# Tuning an antibody interface against an Ecp2 domain protein

The target is an Ecp2 effector protein domain-containing protein from Xylariales. Its binding site poses a problem of mixed chemistry: greasy and aromatic side chains lie among charged ones on helices, beside a glycine-rich loop that offers mostly backbone. A binder has to cover the nonpolar surface while compensating polar groups for the water they lose.

Nothing here was made or tested in a laboratory; all structures and binding effects are predictions.

Target sequence: MKAVSLLAFVSPILAVAVRRESVGGPIPDDDIKVLCGAPPNFPDSDYPALDYSYPIGLLLDGGSRKLHVDAGPANCKQAACNSGGGAGVFVCNDQHNGVDLLLTDIAWFAQRVYDKCKHRLADGTDHVQKGQAFNPDNWNVILTDVGSTCTAST

Starting antibody Fv: VH: QVQLVQSGAEVKKPGASVKVSCKASGYTFTKYSMHWVRQAPGQGLEWMGYIRPPPGYTNYHQNFKDRVTMTRDTSISTAYMELSRLRSDDTAVYYCARTNSPDRRNRAMGPWGQGTTVTVSS VL: DIVMSQSPSSLSASVGDRVTITCKSSQSLSDDDGDEEYLAWYQQKPGKSPKLLIYWASTRASGVPDRFSGSGSGTDFTLTISSLQPEDFATYYCQQVDIGFTFGQGTKLEIK

Co-folded model of the target and the binder:
Amino acid sequence: MKAVSLLAFVSPILAVAVRRESVGGPIPDDDIKVLCGAPPNFPDSDYPALDYSYPIGLLLDGGSRKLHVDAGPANCKQAACNSGGGAGVFVCNDQHNGVDLLLTDIAWFAQRVYDKCKHRLADGTDHVQKGQAFNPDNWNVILTDVGSTCTAST
Amino acid sequence: QVQLVQSGAEVKKPGASVKVSCKASGYTFTKYSMHWVRQAPGQGLEWMGYIRPPPGYTNYHQNFKDRVTMTRDTSISTAYMELSRLRSDDTAVYYCARTNSPDRRNRAMGPWGQGTTVTVSS
Amino acid sequence: DIVMSQSPSSLSASVGDRVTITCKSSQSLSDDDGDEEYLAWYQQKPGKSPKLLIYWASTRASGVPDRFSGSGSGTDFTLTISSLQPEDFATYYCQQVDIGFTFGQGTKLEIK
Repeated sequence: MKAVSLLAFVSPILAVAVRRESVGGPIPDDDIKVLCGAPPNFPDSDYPALDYSYPIGLLLDGGSRKLHVDAGPANCKQAACNSGGGAGVFVCNDQHNGVDLLLTDIAWFAQRVYDKCKHRLADGTDHVQKGQAFNPDNWNVILTDVGSTCTAST
Repeated sequence: QVQLVQSGAEVKKPGASVKVSCKASGYTFTKYSMHWVRQAPGQGLEWMGYIRPPPGYTNYHQNFKDRVTMTRDTSISTAYMELSRLRSDDTAVYYCARTNSPDRRNRAMGPWGQGTTVTVSS
Repeated sequence: DIVMSQSPSSLSASVGDRVTITCKSSQSLSDDDGDEEYLAWYQQKPGKSPKLLIYWASTRASGVPDRFSGSGSGTDFTLTISSLQPEDFATYYCQQVDIGFTFGQGTKLEIK
């Protein structure tokens, strides 16, 4: 599935490759742009928050493993999902070259969508609205419905 | 300043369960994963599993996954490890250990608890 | 599981000696893009819990004396103690933190 990226983040003035360290992740939490309800061309969803535990956990356990996503723009791949489908994590590449992304970096952005787009329903249960988090290097992570079949190889 | 204080020594019979606690202080409890590692007498270190920050995913080593449960109570900054159907070869010192950093790429184990001796004997 | 092999299993040395302990993994622990090595070293004294010495193969943890250094990449790693002190007699463990969290069998360092 190809995503339409609504926002592109341009890195600040510096072109120097710098190892990204922050408290808790590869870039500071506040530098990660998250849009809840985006993108419009992916299925709307509002899954129970616990449905994201397994797919995010798989990515967090990834160690040095990477996911390849072919050149974009808007070239997307399922990164992790439940074996029966439903709640899952997509990665979309907007660079003109293919990318190889650490599973743990994908998880970092997935966690940001989870945290920002989680909300509590009237019945007291927590749900996560479809959402999208953007990396300054022109790729993004989407939490939404993958349908009835998980195609991720993680 | 960071401290992990574990519950006291336990003596158990085969077939019983043990639940070891690990009380954390001096840091933001919910930002770090907690590992559990055991060490049988005269032996090396054996990783058992860990529990991650909320939503609280767990990953257990295959050797323990059908007998171990790792939980936490964030209201009292305490992690727990429960091991069921104990055998004599479960006799060991059980350690909790926090990840060194909230950075997920830094997966080393920093502060360790003092250890809890669990003895399983008839 | 990734198998971790330490060498030697034990050694005797004197205060002031330079000591080298090696650790070999059954598969590469490298992240080529980040130049990160998913390997850590720990020190454990008798009756005490382990203490983190080195992470990312070569980065000293806070408070660790600079006589401890780590090196290596891929599958072959080394912990070096440049001038042994009396407090350095302990058991040392390497650990892979790439896929799983497997420890080496340990290296006991004894006073000669």

Numbering is sequential along each chain rather than by an antibody scheme. Antibody residues are marked VH or VL, and unmarked residues belong to the target. Each step is compared with the working design, the best variant so far.

## 1. VH D103V

Replacing this CDR-H3 aspartate with valine is predicted to destabilize the complex. The aspartate only grazes target G24, and the variant cannot be placed reliably on the target, so the contacts do not explain the loss. The aspartate stays.

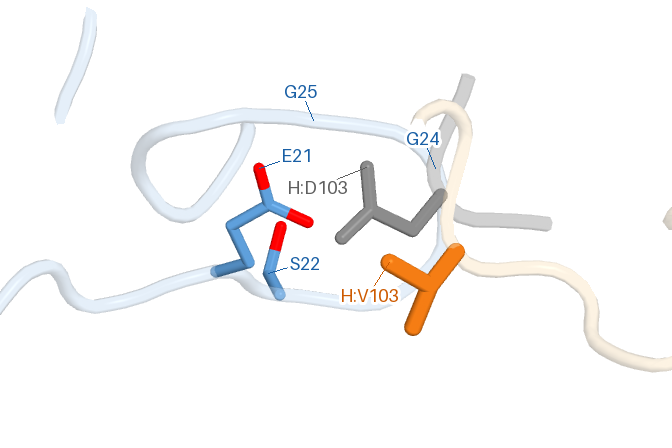
VH D103V near target E21, S22, G24 and G25, with the old side chain in gray, the new one in orange and target residues in blue. In every panel, a dashed line is a polar contact in that particular model; the discussion ignores those that don't recur across predictions.

## 2. VL D98Y

With tyrosine at this CDR-L3 position, predicted binding is reduced. The aspartate hydrogen-bonds to both the backbone and side chain of target S64. The variant's binding geometry is uncertain, but a bulky ring probably cannot reproduce that compact polar fit. The replacement is dropped.

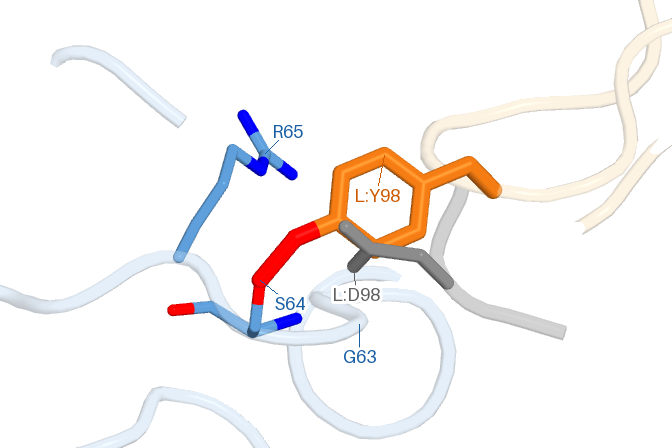
VL D98Y beside target G63, S64 and R65.

## 3. VL S30K

The modelled interaction gets weaker when this CDR-L1 serine becomes lysine. The serine makes only glancing contact with target S64, and no dependable arrangement emerges for the variant, leaving the cause open. Serine is retained.

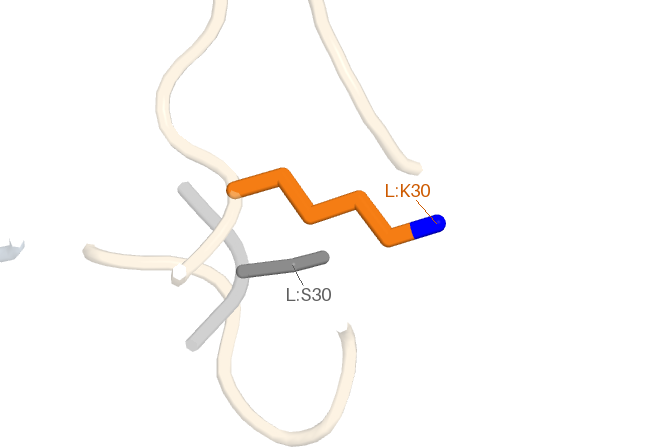
VL S30K, with no target residue near enough to be drawn.

## 4. VL Y38T

Exchanging this CDR-L1 tyrosine for threonine decreases predicted affinity. The tyrosine lies against target G63 and S64, where a flat ring plausibly suits the exposed backbone. Threonine offers no such face, although the variant's placement is too uncertain to confirm this explanation. The starting sequence remains the working design.

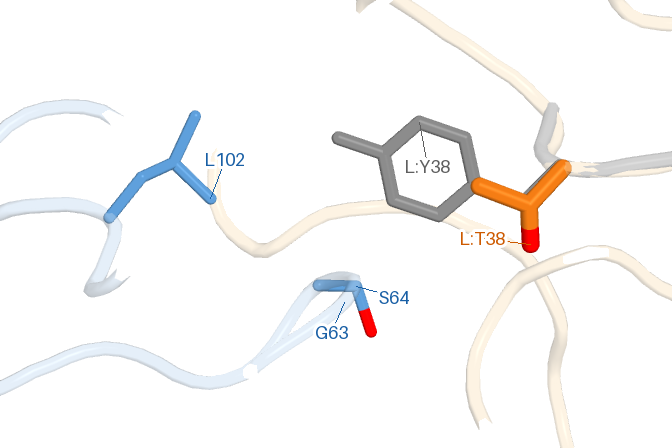
VL Y38T, laid onto the earlier design's pose, with target G63, S64 and L102.

## 5. VH R52F

Phenylalanine in place of this CDR-H2 arginine is predicted to stabilize the complex greatly. The arginine rests against target L60; the ring keeps that contact and also reaches Q111. Elsewhere, VH R107 settles against target G63, while VH Y57 loses contact with S53.

A likely reason for the gain is that phenylalanine covers the leucine without drawing a charge out of water. VH R52F enters the working design.

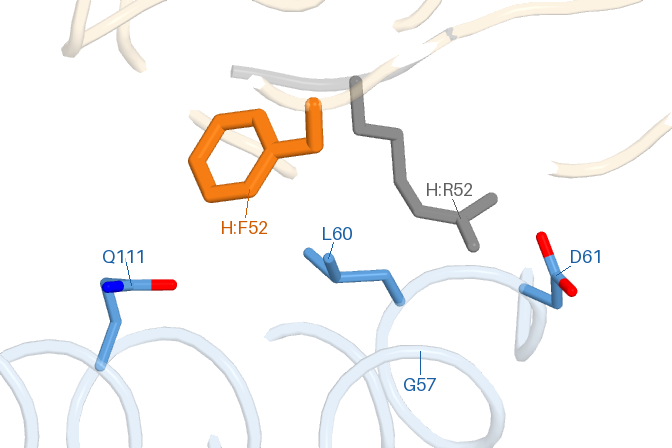
VH R52F among target G57, L60, D61 and Q111.

## 6. VH R104Y

The variant with tyrosine at this CDR-H3 position is expected to be a much stronger binder. In the working design, the arginine leans on target W108. Tyrosine touches L60, A107, W108 and Q111, spanning the helices. VH Y50 also gains close contact with target L60 and D61, and VH Y57 with Y54.

Leucine, alanine and tryptophan form a nonpolar patch that probably suits a rigid ring better than a flexible, charged chain. VH R104Y is carried forward alongside VH R52F.

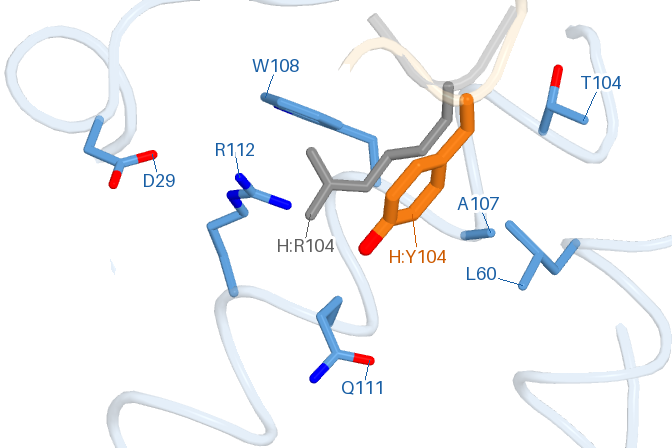
VH R104Y with target residues including L60, A107, W108, Q111 and R112.

## 7. VH R107Y

Predicted affinity decreases sharply when this CDR-H3 arginine becomes tyrosine. The arginine hydrogen-bonds to the backbone of target L60 and touches G63. Tyrosine preserves these interactions and adds a hydrogen bond to the G63 backbone, while VH Y50 loses contact with L60.

These changes hardly account for so large a loss. Arginine's charge may matter here, near acidic D61 and the backbone carbonyls at the end of a target helix. It stays.

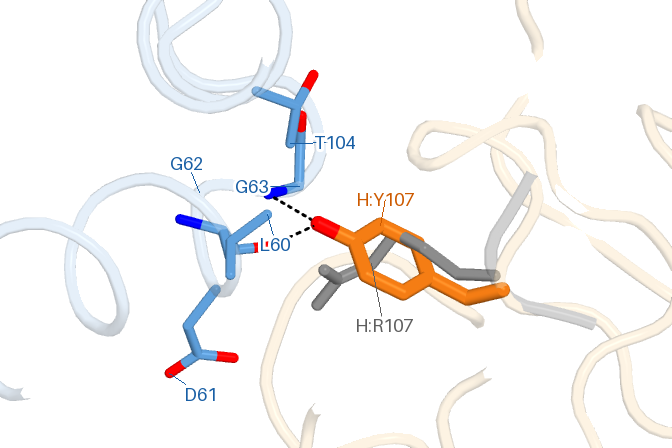
VH R107Y beside target L60, D61, G62, G63 and T104.

## 8. VH K31L

Leucine in place of this CDR-H1 lysine leaves predicted binding essentially unchanged. The lysine sits near target R112, another positive charge, whereas leucine makes no lasting target contact. Water may already screen the repulsion, leaving little to gain from removing it. The replacement is not adopted.

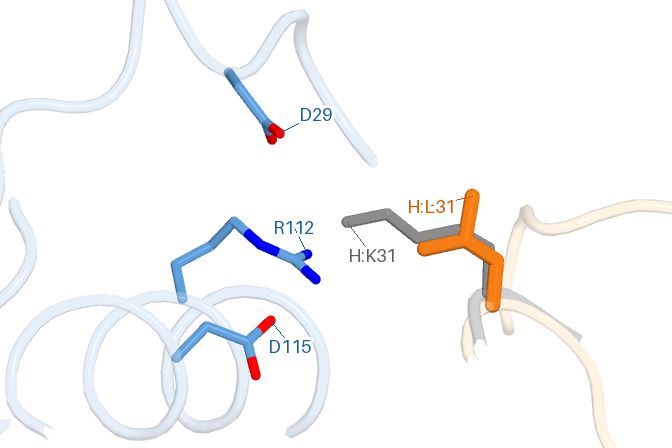
VH K31L with target D29, R112 and D115.

## 9. VH Y104A

Trimming this CDR-H3 tyrosine to alanine is predicted to destabilize the complex severely. Its contacts with target L60, A107, W108 and Q111 vanish, and the methyl group touches only T104.

The surrounding interface shifts too. Among other changes, VH R107 gains a salt bridge to target D61, while VH Y57 loses its hydrogen bond there and VH Y50 parts from L60. The new interactions apparently cannot make up for the missing ring, so tyrosine is kept.

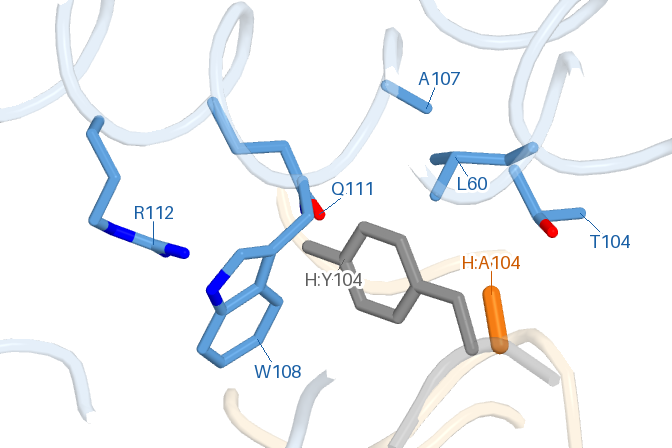
VH Y104A with target L60, T104, A107, W108, Q111 and R112.

## 10. VL D33N

The modelled interaction is about as strong with asparagine as with aspartate at this CDR-L1 position. A salt bridge to target K66 gives way to a faint contact. The bridge may be dispensable because VL D31 also pairs with that lysine, and because exposed ion pairs often contribute little. The working design keeps aspartate.

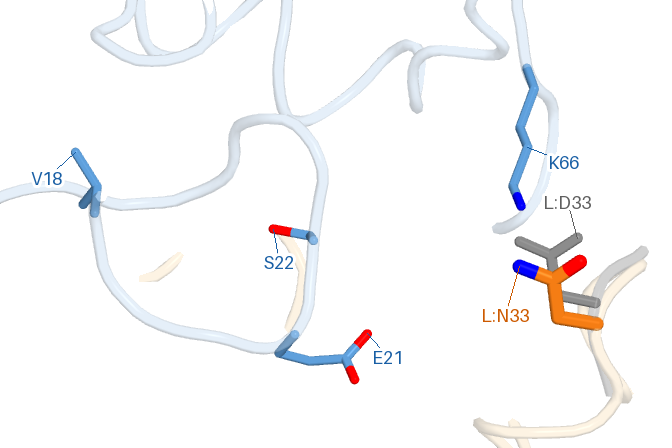
VL D33N near target V18, E21, S22 and K66.

## 11. VH Y104F

Predicted affinity holds roughly steady when this CDR-H3 tyrosine becomes phenylalanine. The ring still meets target L60, A107, W108 and Q111, and also touches T104. Read alongside the arginine and alanine variants, this suggests that the aromatic ring supplies the benefit and the hydroxyl adds little at this stage. Tyrosine remains.

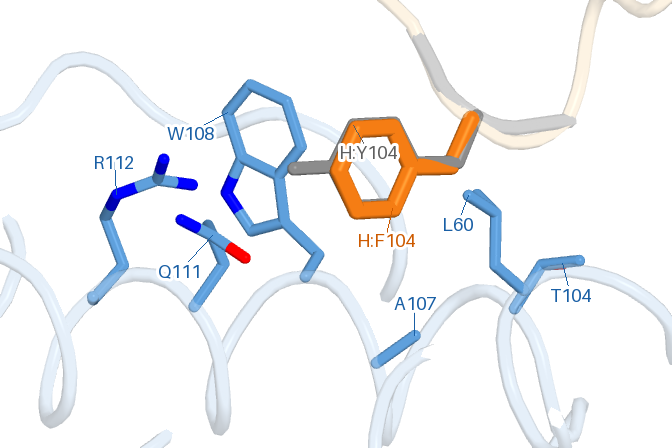
VH Y104F among target L60, T104, A107, W108, Q111 and R112.

## 12. VL Y38R

With arginine at this CDR-L1 position, the design is expected to be a much weaker binder. Arginine keeps the tyrosine's contact with target S64 but loses G63. VH R107 also separates from G63, and VH Y50 from L60.

Neither small threonine nor long arginine substitutes for the ring, which may both cover the target loop and help seat VH. The replacement is set aside.

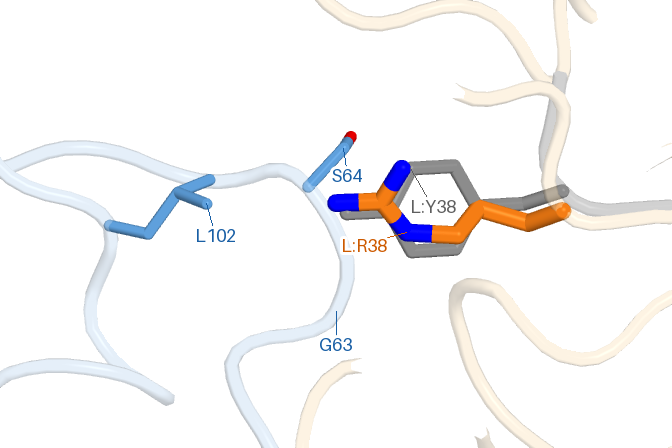
VL Y38R beside target G63, S64 and L102.

## 13. VH P55I

Predicted binding is improved by replacing this CDR-H2 proline with isoleucine. The proline touches target S53 and Y114. Isoleucine retains both, reaches I56 and forms a hydrogen bond from its backbone to S53. VH Y104 also gains a hydrogen bond to target R112.

The branched side chain probably fits this largely nonpolar surface more fully, and removing proline frees a backbone NH. This step cannot separate those effects. VH P55I joins the working design.

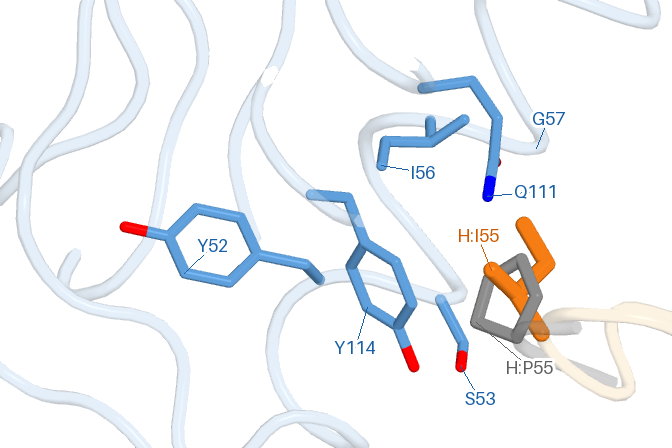
VH P55I with target Y52, S53, I56, G57, Q111 and Y114.

## 14. VH R105V

The modelled interaction gets weaker when valine replaces this CDR-H3 arginine. The arginine lies along target L102 and forms a salt bridge with D105; valine does neither and touches R20 instead. VH D103 gains contact with target W108, but VH Y50 loses its close fit against L60 and D61, and VH Y104 leaves A107.

Arginine seems to suit this spot by offering a hydrocarbon stem to the leucine and a charged tip to the aspartate. It is retained.

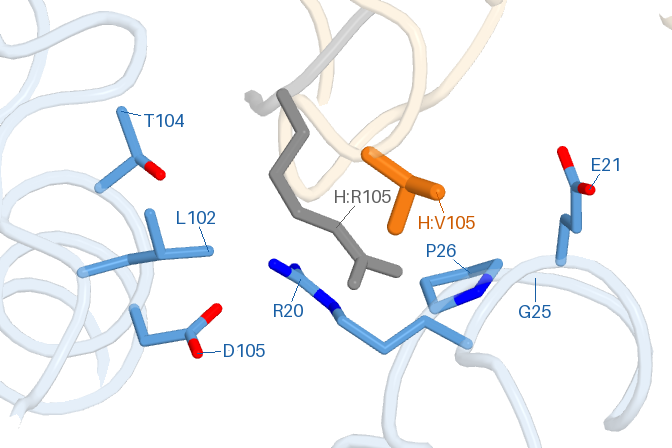
VH R105V with target residues including R20, L102, T104 and D105.

## The resulting design and what the predictions favor

The best design overall carries VH R52F/P55I/R104Y and is expected to be a much stronger binder than the starting Fv. Its interface is modelled with confidence.

Final sequence: VH: QVQLVQSGAEVKKPGASVKVSCKASGYTFTKYSMHWVRQAPGQGLEWMGYIFPPIGYTNYHQNFKDRVTMTRDTSISTAYMELSRLRSDDTAVYYCARTNSPDYRNRAMGPWGQGTTVTVSS VL: DIVMSQSPSSLSASVGDRVTITCKSSQSLSDDDGDEEYLAWYQQKPGKSPKLLIYWASTRASGVPDRFSGSGSGTDFTLTISSLQPEDFATYYCQQVDIGFTFGQGTKLEIK

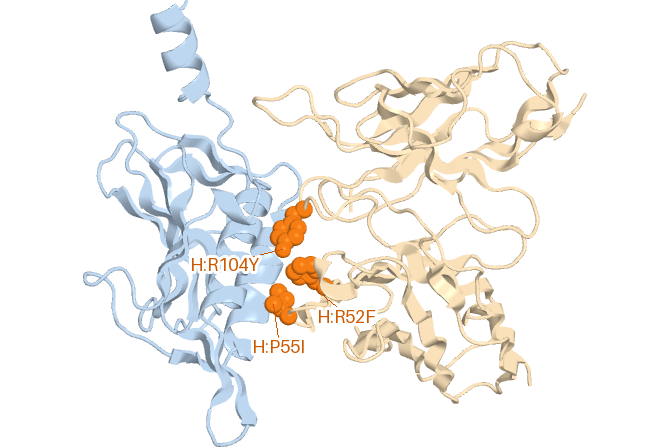
The whole final complex, with the target in pale blue, the binder in pale orange and side chains that differ from the start as orange spheres.

The predictions favor aromatic coverage of the target's helices around L60, A107, W108 and Q111: phenylalanine at VH 52, and tyrosine or phenylalanine at VH 104. Isoleucine at VH 55 extends the nonpolar contact across target I56 and Y114.

Around that core, they favor specific partners: arginine at VH 105 for target L102 and D105, arginine at VH 107 for the L60 backbone, tyrosine at VL 38 against G63 and S64, and aspartate at VL 98 for hydrogen bonding to S64. VH Y50, VH Y57 and VH N59 hydrogen-bond to target D61 in the final model, though no step tests their importance. Removing the charge at VH 31 or VL 33 makes little predicted difference.

The predictions argue against arginine at VH 52 or VH 104, against losing the ring at VH 104 or VL 38, and, for unclear reasons, against VH D103V and VL S30K. They also discourage adding hydrophobic side chains indiscriminately: these are favored on the nonpolar helical patch, while the charged residues at VH 105, VH 107 and VL 98 are best kept.